Side-chain recognition between a nanobody and the ribonuclease VapC

The starting design was a nanobody (VHH) modelled against VapC from Actinomyces, with its CDR3 loop lying along an acidic stretch of the target. All structures and effects on binding described here came from computation, not experiment.

Target sequence: MIYYVDTSFLLLALLDQEGRAEAERVLQEGADEEALVSSALLEVELKQVASRAGLPGPAIDNALAEVELFSVDMVLREAGIVPGPIKTLDAVHVATAMALDSPLAPVAVLTHDRQMAACVRRCGLEVVDVAGNH

Starting nanobody sequence: QVQLQESGGGLVQAGGSLRLSCAASRSILRLPIVNWYRQPPGMQRELVATITVFGGTNYADSVKGRFTISRDRARNTVYLQMNSLKPEDTGVYYCNAIRQFGSSGPPRSYWGQGTQVTVSS

A model of the two together, with the target as the first chain:
Amino acid sequence: MIYYVDTSFLLLALLDQEGRAEAERVLQEGADEEALVSSALLEVELKQVASRAGLPGPAIDNALAEVELFSVDMVLREAGIVPGPIKTLDAVHVATAMALDSPLAPVAVLTHDRQMAACVRRCGLEVVDVAGNH
Amino acid sequence: QVQLQESGGGLVQAGGSLRLSCAASRSILRLPIVNWYRQPPGMQRELVATITVFGGTNYADSVKGRFTISRDRARNTVYLQMNSLKPEDTGVYYCNAIRQFGSSGPPRSYWGQGTQVTVSS
């Protein structure tokens, strides 16, 4: 199982939010198997959110250290045809996750964002989120 | 740790063809960037071809039009099809996988043991 993580899920672990412990467990499972992946956009998004939330740079670097990042330019054409509604940058995430998915190594998308989760499901991929966010 | 295994090398006459294979031992690595390098006798190793995770390719000028890199995702294997072989193509061919991680660490690089290609005149 490959775990494709977005910013919303990482922030559960980085900020003291409900579901933190469960998010950390899932992220650690993915990291231990060298199967934690995302788009290069994740680093930009995470650093922008963390700047607003006051997270220190070393915390961001540590969170990203076990995440394998994939280039945006490799999926730009595919991102344009991801079935909407979806935000433009989230379409890049979905296209990247779809491109990594295969029968031998299926992708599960780790997200805490409801619009992202709905789009991922429309594309036939598994969604993983944490309990207790409602 | 990931291990890569090359196969398909051997002795071939000039003008002939070979297909090299690179297989990964773990399924999660079948998606990385894969390079083929070669090391001619007495020379330094040189990049020959690259395939990206989504199928983009690039080639050294010396092999363009003769070599084709491809990926079989179902078999987790990358191939180098080598046509119109020349004695200058003789060397040890290595596959290399590159995995890019977040901002503060170097890329993780994985190498095979190499396979010998010998092109006789």
């Amino acid at each position: 199982m490959i775990y494709y993580v977005d910013t919303s899920f990482l922030l559960l672990a980085l900020l003291d939010q409900e579901g933190r412990a469960e998010a950390e467990r899932v992220l650690q499972e993915g990291a231990d198997e060298e199967a934690l992946v995302s788009s290069a956009l994740l680093e930009v998004e995470l650093k922008q959110v963390a700047s607003r939330a006051g997270l220190p740079g070393p915390a961001i670097d540590n969170a990203l250290a076990e995440v394998e990042l994939f280039s945006v330019d490799m999926v730009l054409r595919e991102a344009g045809i991801v079935p909407g509604p979806i935000k433009t940058l989230d379409a890049v995430h979905v296209a990247t996750a779809m491109a990594l998915d295969s029968p031998l190594a299926p992708v599960a998308v780790l997200t805490h964002d409801r619009q992202m989760a709905a789009c991922v499901r429309r594309c036939g991929l598994e969604v993983v989120d944490v309990a207790g966010n409602h | 740790q990931v291990q890569l295994q090359e196969s398909g090398g051997g002795l071939v006459q000039a003008g002939g063809s070979l297909r090299l294979s690179c297989a990964a031992s773990r399924s999660i690595l079948r998606l990385p960037i894969v390079n083929w390098y070669r090391q001619p006798p007495g020379m330094q190793r040189e990049l020959v071809a690259t395939i990206t995770v989504f199928g983009g390719t690039n080639y050294a000028d010396s092999v363009k039009g003769r070599f084709t890199i491809s990926r079989d995702r179902a078999r987790n294997t990358v191939y180098l099809q080598m046509n119109s072989l020349k004695p200058e193509d003789t060397g040890v061919y290595y596959c290399n996988a590159i995995r890019q991680f977040g901002s503060s660490g170097p890329p993780r690089s994985y190498w095979g043991q190499g396979t010998q290609v010998t092109v006789s005149s």

Residues are numbered sequentially along each chain, not by an antibody scheme, and every substitution is in the binder.

In CDR3, Arg99 formed salt bridges with target Glu34 and Glu68, and Arg108 with target Glu34 and Glu66. Gln100 and Gly102 hydrogen-bonded, backbone to backbone, with target Leu69, Val67 and Leu64, while Phe101 rested against target residues 66 to 68. Further out, CDR1 Arg26 paired with target Glu33, CDR2 Phe54 lay against target Met74 and Ala99, and framework Arg73 hydrogen-bonded to the backbone of that alanine.

The first candidate combined p.Val53Glu, p.Gln100Tyr and p.Arg108Tyr, and scored far below the starting design. The model could not place it reliably, so its contacts were unknown. Tyrosine could not replace the salt bridges of binder Arg108, and glutamate put a charge where CDR2 Val53 had grazed target Met74. Any of the three changes might have contributed.

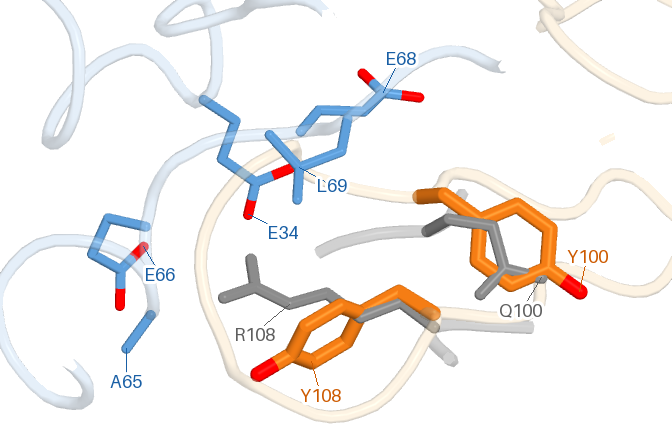
Substitutions p.Arg108Tyr and p.Gln100Tyr, laid onto the earlier pose near target Glu34, Glu66 and Leu69, with old side chains gray, new ones orange and target residues blue. Throughout, dashed lines are the polar contacts of just the one model drawn; only those that persist from model to model count as bonds in the text.

With p.Ser103Asn in CDR3, predicted binding was essentially unchanged. Serine had hydrogen-bonded to target Glu43. Asparagine kept that bond, packed against the glutamate, and added hydrogen bonds from its own backbone to Glu43 and to the backbone of target Ala40. The extra contacts brought no evident gain, and the serine stayed.

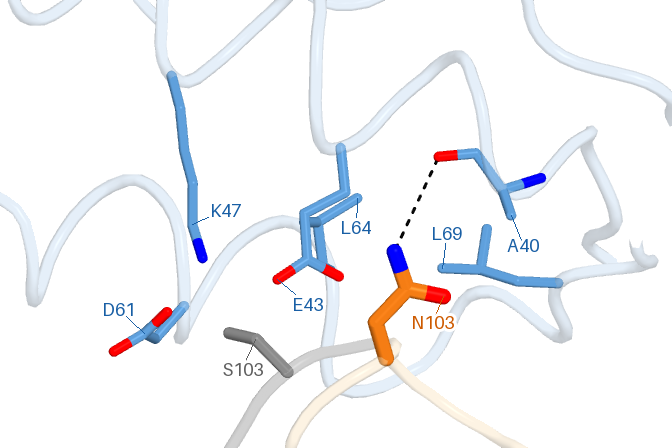
Substitution p.Ser103Asn with target Ala40 and Glu43.

A candidate carrying p.Leu31Tyr, p.Thr52Trp and p.Arg99Asn was far less likely to bind, by the model, and had no dependable pose. Binder Leu31 in CDR1 and Thr52 in CDR2 had made no lasting target contact, whereas Arg99 had bridged two target glutamates. Replacing it with a short, neutral amide was a plausible cause, although the two new aromatic rings could also have interfered.

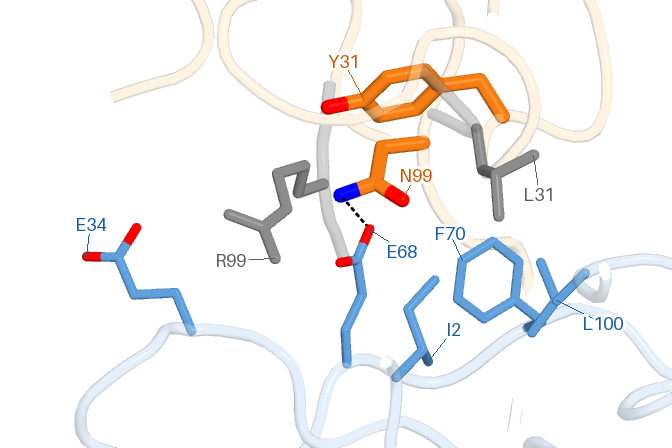
Substitutions p.Arg99Asn and p.Leu31Tyr with target Glu34, Glu68 and Phe70.

On its own, p.Gly102Tyr was computed to be highly unfavorable. The glycine had hydrogen-bonded to the backbones of target Leu64 and Val67, and the variant's position was uncertain. Glycine allows close approach and backbone angles that other residues resist, and tyrosine probably compromised one or both.

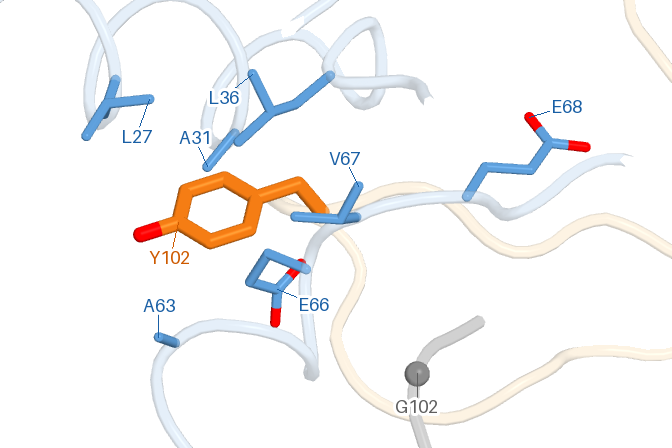
Substitution p.Gly102Tyr, laid onto the earlier pose near target Leu36, Glu66 and Val67.

Together, p.Val53Phe, p.Arg99Lys and p.Arg108Gly came out far behind in the prediction, with no convincing placement. Lysine kept the charge at binder position 99 but lacked arginine's broad, multi-donor guanidinium group, and glycine removed the other CDR3 arginine altogether. Weaker pairing with the target glutamates could not be separated from the effect of a larger ring near target Met74.

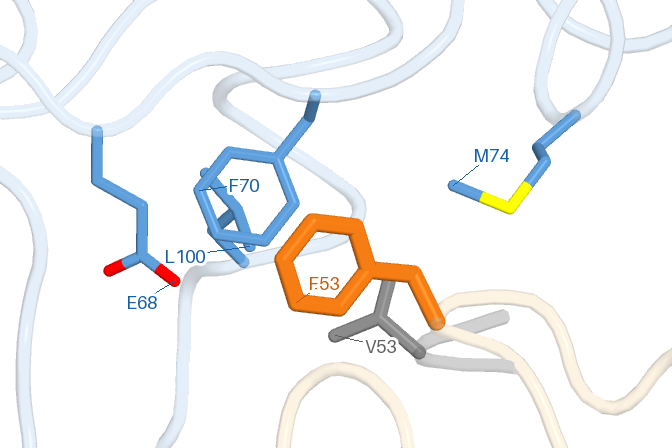
Substitution p.Val53Phe, laid onto the earlier pose near target Phe70 and Met74.

The candidate with p.Phe101Trp was predicted to bind more weakly than the starting design. Phenylalanine had lain against target Glu66, Val67 and Glu68, but the tryptophan variant yielded no trustworthy pose. Its larger double ring may have fitted poorly beside the loop's backbone pairing.

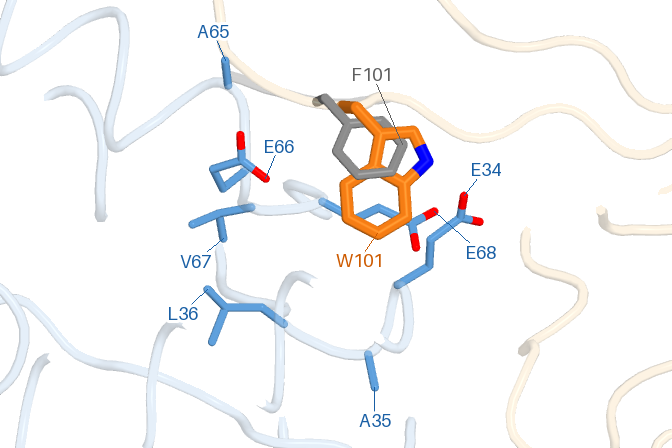
Substitution p.Phe101Trp with target Glu66, Val67 and Glu68.

Introducing p.Gly102Leu left the design far less likely to bind, by the model. The glycine's backbone bonds to target Leu64 and Val67 could not be confirmed in the poorly defined complex. Since aliphatic and aromatic replacements had both fared badly, the position appeared to need glycine's small size or flexibility.

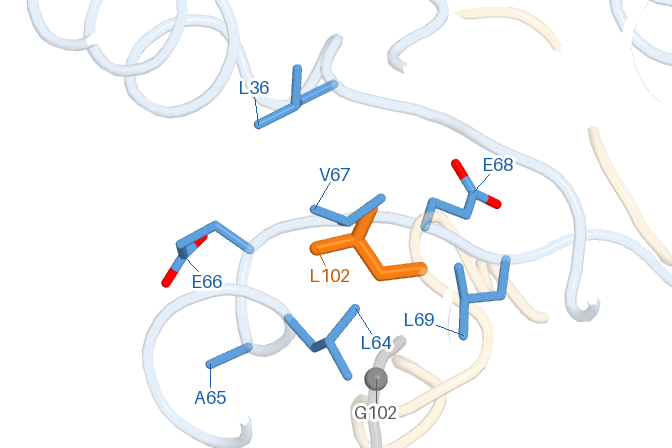
Substitution p.Gly102Leu, laid onto the earlier pose near target Leu64 and Val67.

The substitution p.Phe101Tyr scored about level with the starting design and was not retained. Tyrosine covered the same target residues, Glu66, Val67 and Glu68, although binder Gly102 lost its bond to target Val67 and binder Arg108 its salt bridge to target Glu34. Set beside tryptophan, this suggested that a single ring suited the site and that a hydroxyl offered no net benefit.

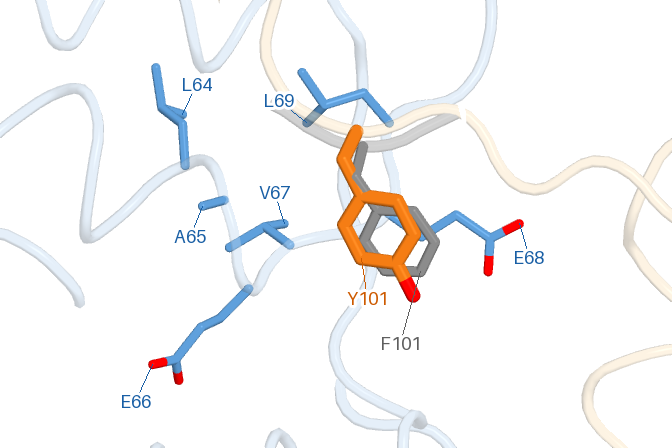
Substitution p.Phe101Tyr with target Glu66, Val67 and Glu68.

The combination of p.Ile28Arg, p.Gln100Arg and p.Phe101Lys was computed to be strongly unfavorable, and its binding mode was unresolved. It replaced CDR1 Ile28, which had brushed target Ile2, along with two central CDR3 residues. Three added positive charges did not help despite the acidic surface, perhaps because flexible lysine could not reproduce the flat packing of binder Phe101.

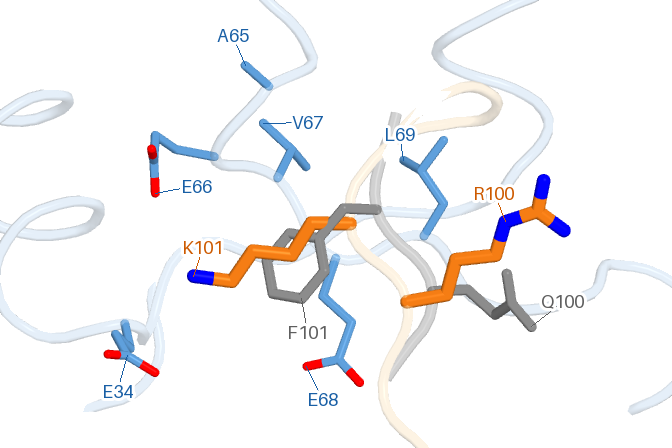
Substitutions p.Phe101Lys and p.Gln100Arg with target Glu66, Glu68 and Leu69.

Another candidate joined p.Arg30Ile, p.Gln100Ser and p.Phe101Tyr, and scored far below the starting design. No reliable pose emerged. CDR1 Arg30 had lacked a stable target contact, and Gln100 had paired with the backbone of target Leu69. The tyrosine had been tolerated alone, which pointed to the other substitutions or to the combination.

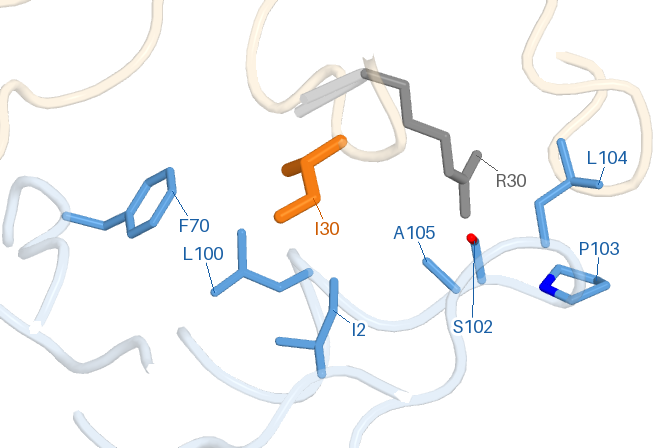
Substitution p.Arg30Ile with target Ile2, Phe70 and Leu100.

For p.Tyr110Asn in CDR3, the prediction hardly moved. Tyrosine had only skimmed target Glu34, and asparagine made no persistent contact. Binder Ile28 gained packing against target Ile2 and Ala35, while binder Gly102 and Arg108 lost their links to target Val67 and Glu34, respectively. The position seemed peripheral, and the tyrosine was kept.

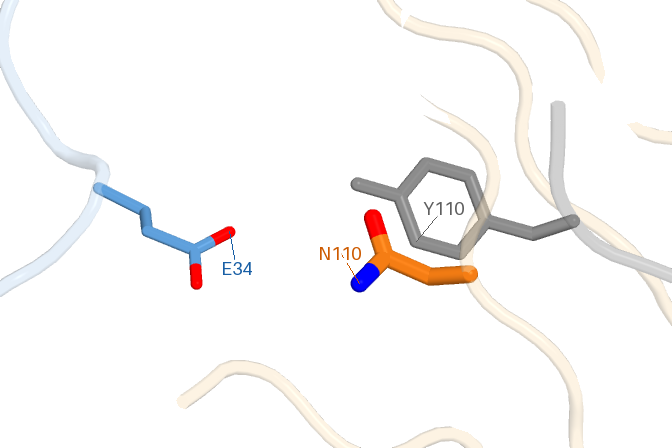
Substitution p.Tyr110Asn with target Glu34.

When p.Arg99His, p.Gln100Trp and p.Phe101Tyr were made together, the candidate was predicted to bind far more weakly and could not be positioned with certainty. Histidine, shorter than arginine and mostly neutral, was unlikely to sustain the salt bridges to target Glu34 and Glu68. Tryptophan also added bulk where the loop met target Leu69.

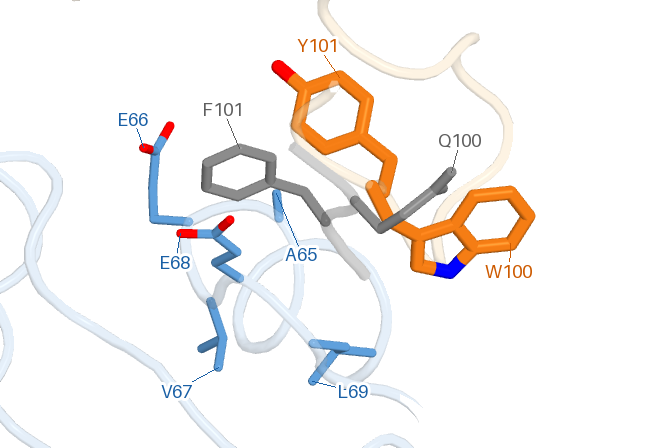
Substitutions p.Phe101Tyr and p.Gln100Trp, laid onto the earlier pose near target Glu66, Glu68 and Leu69.

The set p.Gln100Tyr, p.Phe101Met and p.Ser104Asn came out far behind in the prediction, without a settled pose. It altered the binder residue paired with target Leu69, the ring lying on target residues 66 to 68, and the serine touching target Asp61. Both CDR3 arginines remained, so their charges alone were apparently insufficient.

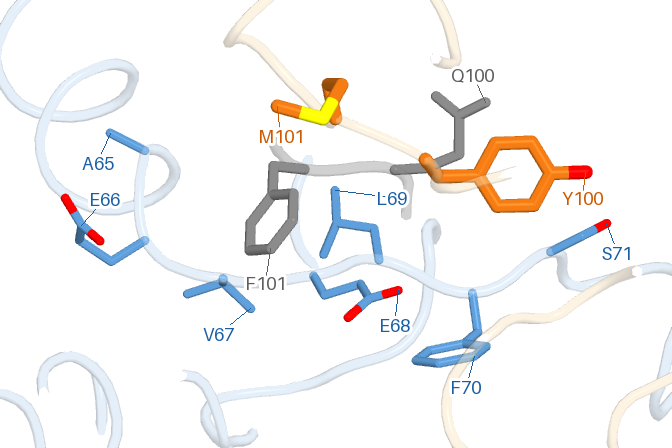
Substitutions p.Gln100Tyr and p.Phe101Met with target Glu66, Glu68 and Leu69.

A candidate with p.Arg99Gly, p.Phe101Gly and p.Ser104Leu scored far below the starting design, and its placement was doubtful. The glycines removed salt-bridging and packing side chains and probably loosened CDR3, while leucine brought a nonpolar group near target Asp61. The starting design remained the best design so far.

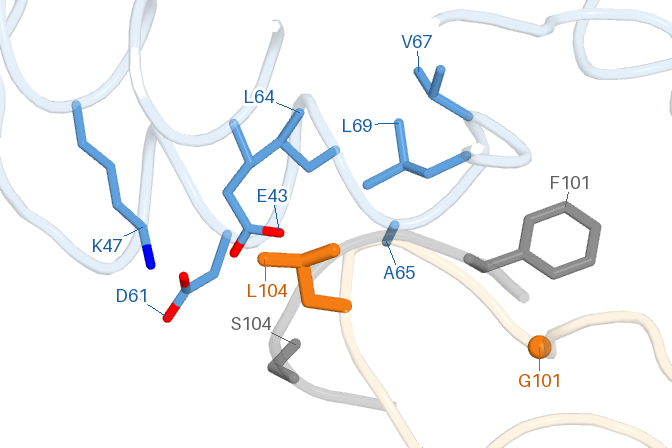
Substitutions p.Phe101Gly and p.Ser104Leu, laid onto the earlier pose near target Asp61, Ala65 and Val67.

Made alone, p.Arg30Ile was predicted to bind more tightly and gave the best design so far. Where arginine had found no steady partner, isoleucine packed against target Ile2, Phe70 and Leu100, a hydrophobic patch that plausibly suited a branched hydrocarbon better than a long, charged chain. In hindsight, the earlier loss with this substitution probably arose from p.Gln100Ser or from the combination.

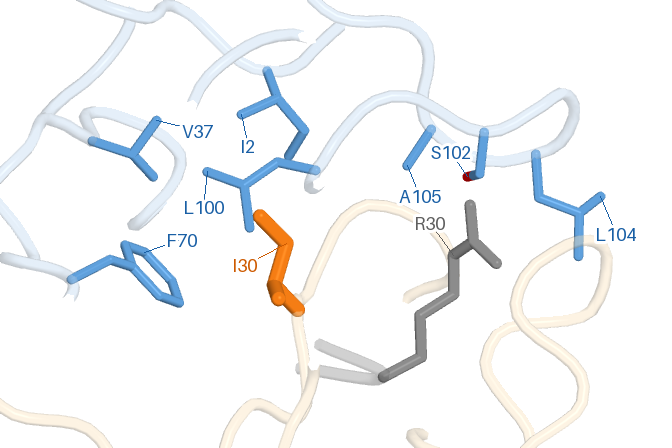
Substitution p.Arg30Ile with target Ile2, Phe70 and Leu100.

Adding p.Ile28Asn, p.Ile30Thr and p.Ser104Gly gave a candidate that scored above the best design so far, and all three were carried forward. Binder Ile28 had no stable contact in that design, whereas Asn28 hydrogen-bonded to target Glu33 and the backbone of target Met1, and packed against target Ala35. Thr30 gave up target Ile2 and Leu100 but kept Phe70 and hydrogen-bonded to Glu68; its methyl and hydroxyl groups seemed suited to this border between nonpolar and acidic surface. Gly104 lightly touched target Asp61 and Ala65, where the serine had by then lost steady contact.

Elsewhere, binder Ser27 engaged target Leu104 and binder Val53 packed against target Met74, while binder Phe54 and Arg73 both released target Ala99. No single substitution could be credited with the gain.

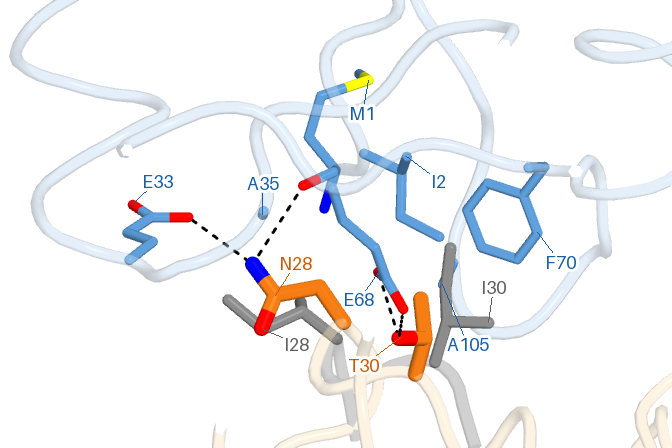
Substitutions p.Ile30Thr and p.Ile28Asn with target Met1, Glu33, Ala35, Glu68 and Phe70.

On that background, p.Ser27Asn, p.Phe54Val and p.Ser103Asn came out ahead in the prediction, producing a new best design so far. Asn27 still packed against target Leu104 but lost the serine's hydrogen bond to its backbone. The smaller Val54 kept target Met74 and also contacted Asp73. Asn103 retained a backbone bond to target Glu43 and traded the serine's side-chain bonds to Glu43 and Lys47 for packing against Asp61. These contacts did not clearly explain the gain, and p.Ser103Asn alone had been neutral in the starting design.

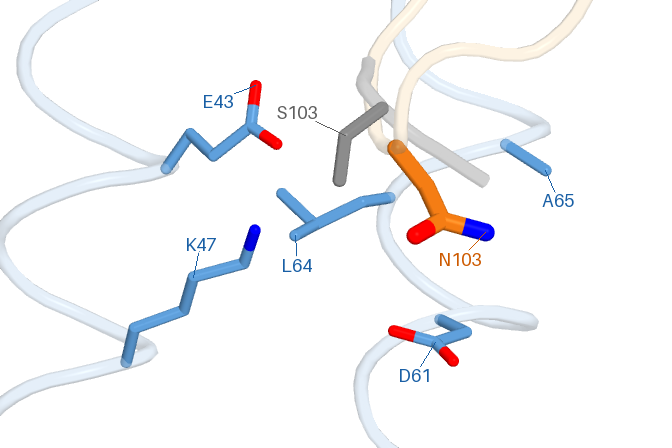
Substitution p.Ser103Asn with target Glu43, Lys47 and Asp61.

The candidate combining p.Thr30Val, p.Gly102Glu and p.Arg108Gly was predicted to bind far more weakly than the best design so far, and no credible pose was found. Valine lacked the hydroxyl that had reached target Glu68, and losing binder Arg108 removed a salt bridge to target Glu66 and a hydrogen bond to the backbone of target Ala65. Glutamate added bulk and negative charge near an acidic surface. The result agreed with the earlier replacements of binder Gly102, although it did not isolate that position.

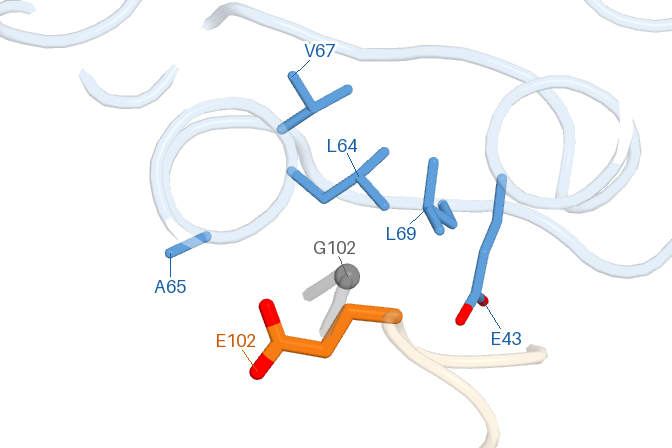
Substitution p.Gly102Glu with target Glu43, Leu64 and Val67.

The best design overall therefore carried p.Ser27Asn, p.Ile28Asn, p.Arg30Thr, p.Phe54Val, p.Ser103Asn and p.Ser104Gly. It scored far above the starting design, and its modelled interface was well defined.

Final nanobody sequence: QVQLQESGGGLVQAGGSLRLSCAASRNNLTLPIVNWYRQPPGMQRELVATITVVGGTNYADSVKGRFTISRDRARNTVYLQMNSLKPEDTGVYYCNAIRQFGNGGPPRSYWGQGTQVTVSS

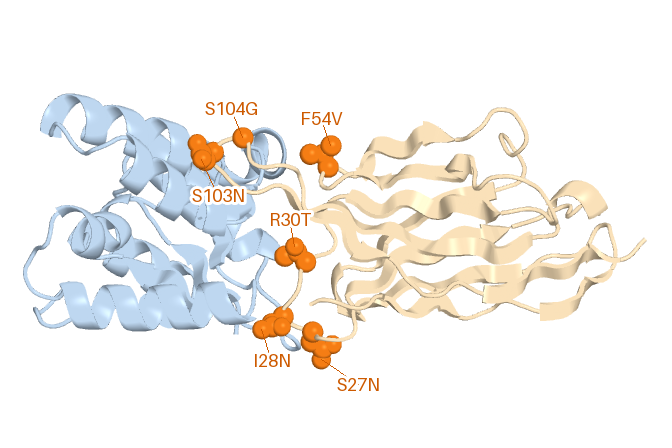
The whole final complex, with the target pale blue, the binder pale orange and side chains differing from the start shown as orange spheres.

For this target, the predictions favored a CDR3 core that paired with the backbones of target Leu64, Val67 and Leu69. The clearest preferences were glycine at binder position 102 and a single aromatic ring, phenylalanine or tyrosine, at 101. Arginines at 99 and 108, facing target Glu34, Glu66 and Glu68, and glutamine at 100 also appeared worth keeping, though they were only ever replaced alongside other residues. Bulk at 102, tryptophan at 101 and wholesale changes to this core were disfavored.

The predicted gains came around that core. Binder position 30 favored a compact, branched side chain against target Phe70, either isoleucine or, with accompanying changes, a threonine that also reached target Glu68. The best design further placed a hydrogen-bonding amide at 28 beside target Glu33, valines at 53 and 54 against target Met74, and small residues at the CDR3 tip near target Glu43 and Asp61, although their individual contributions remained uncertain.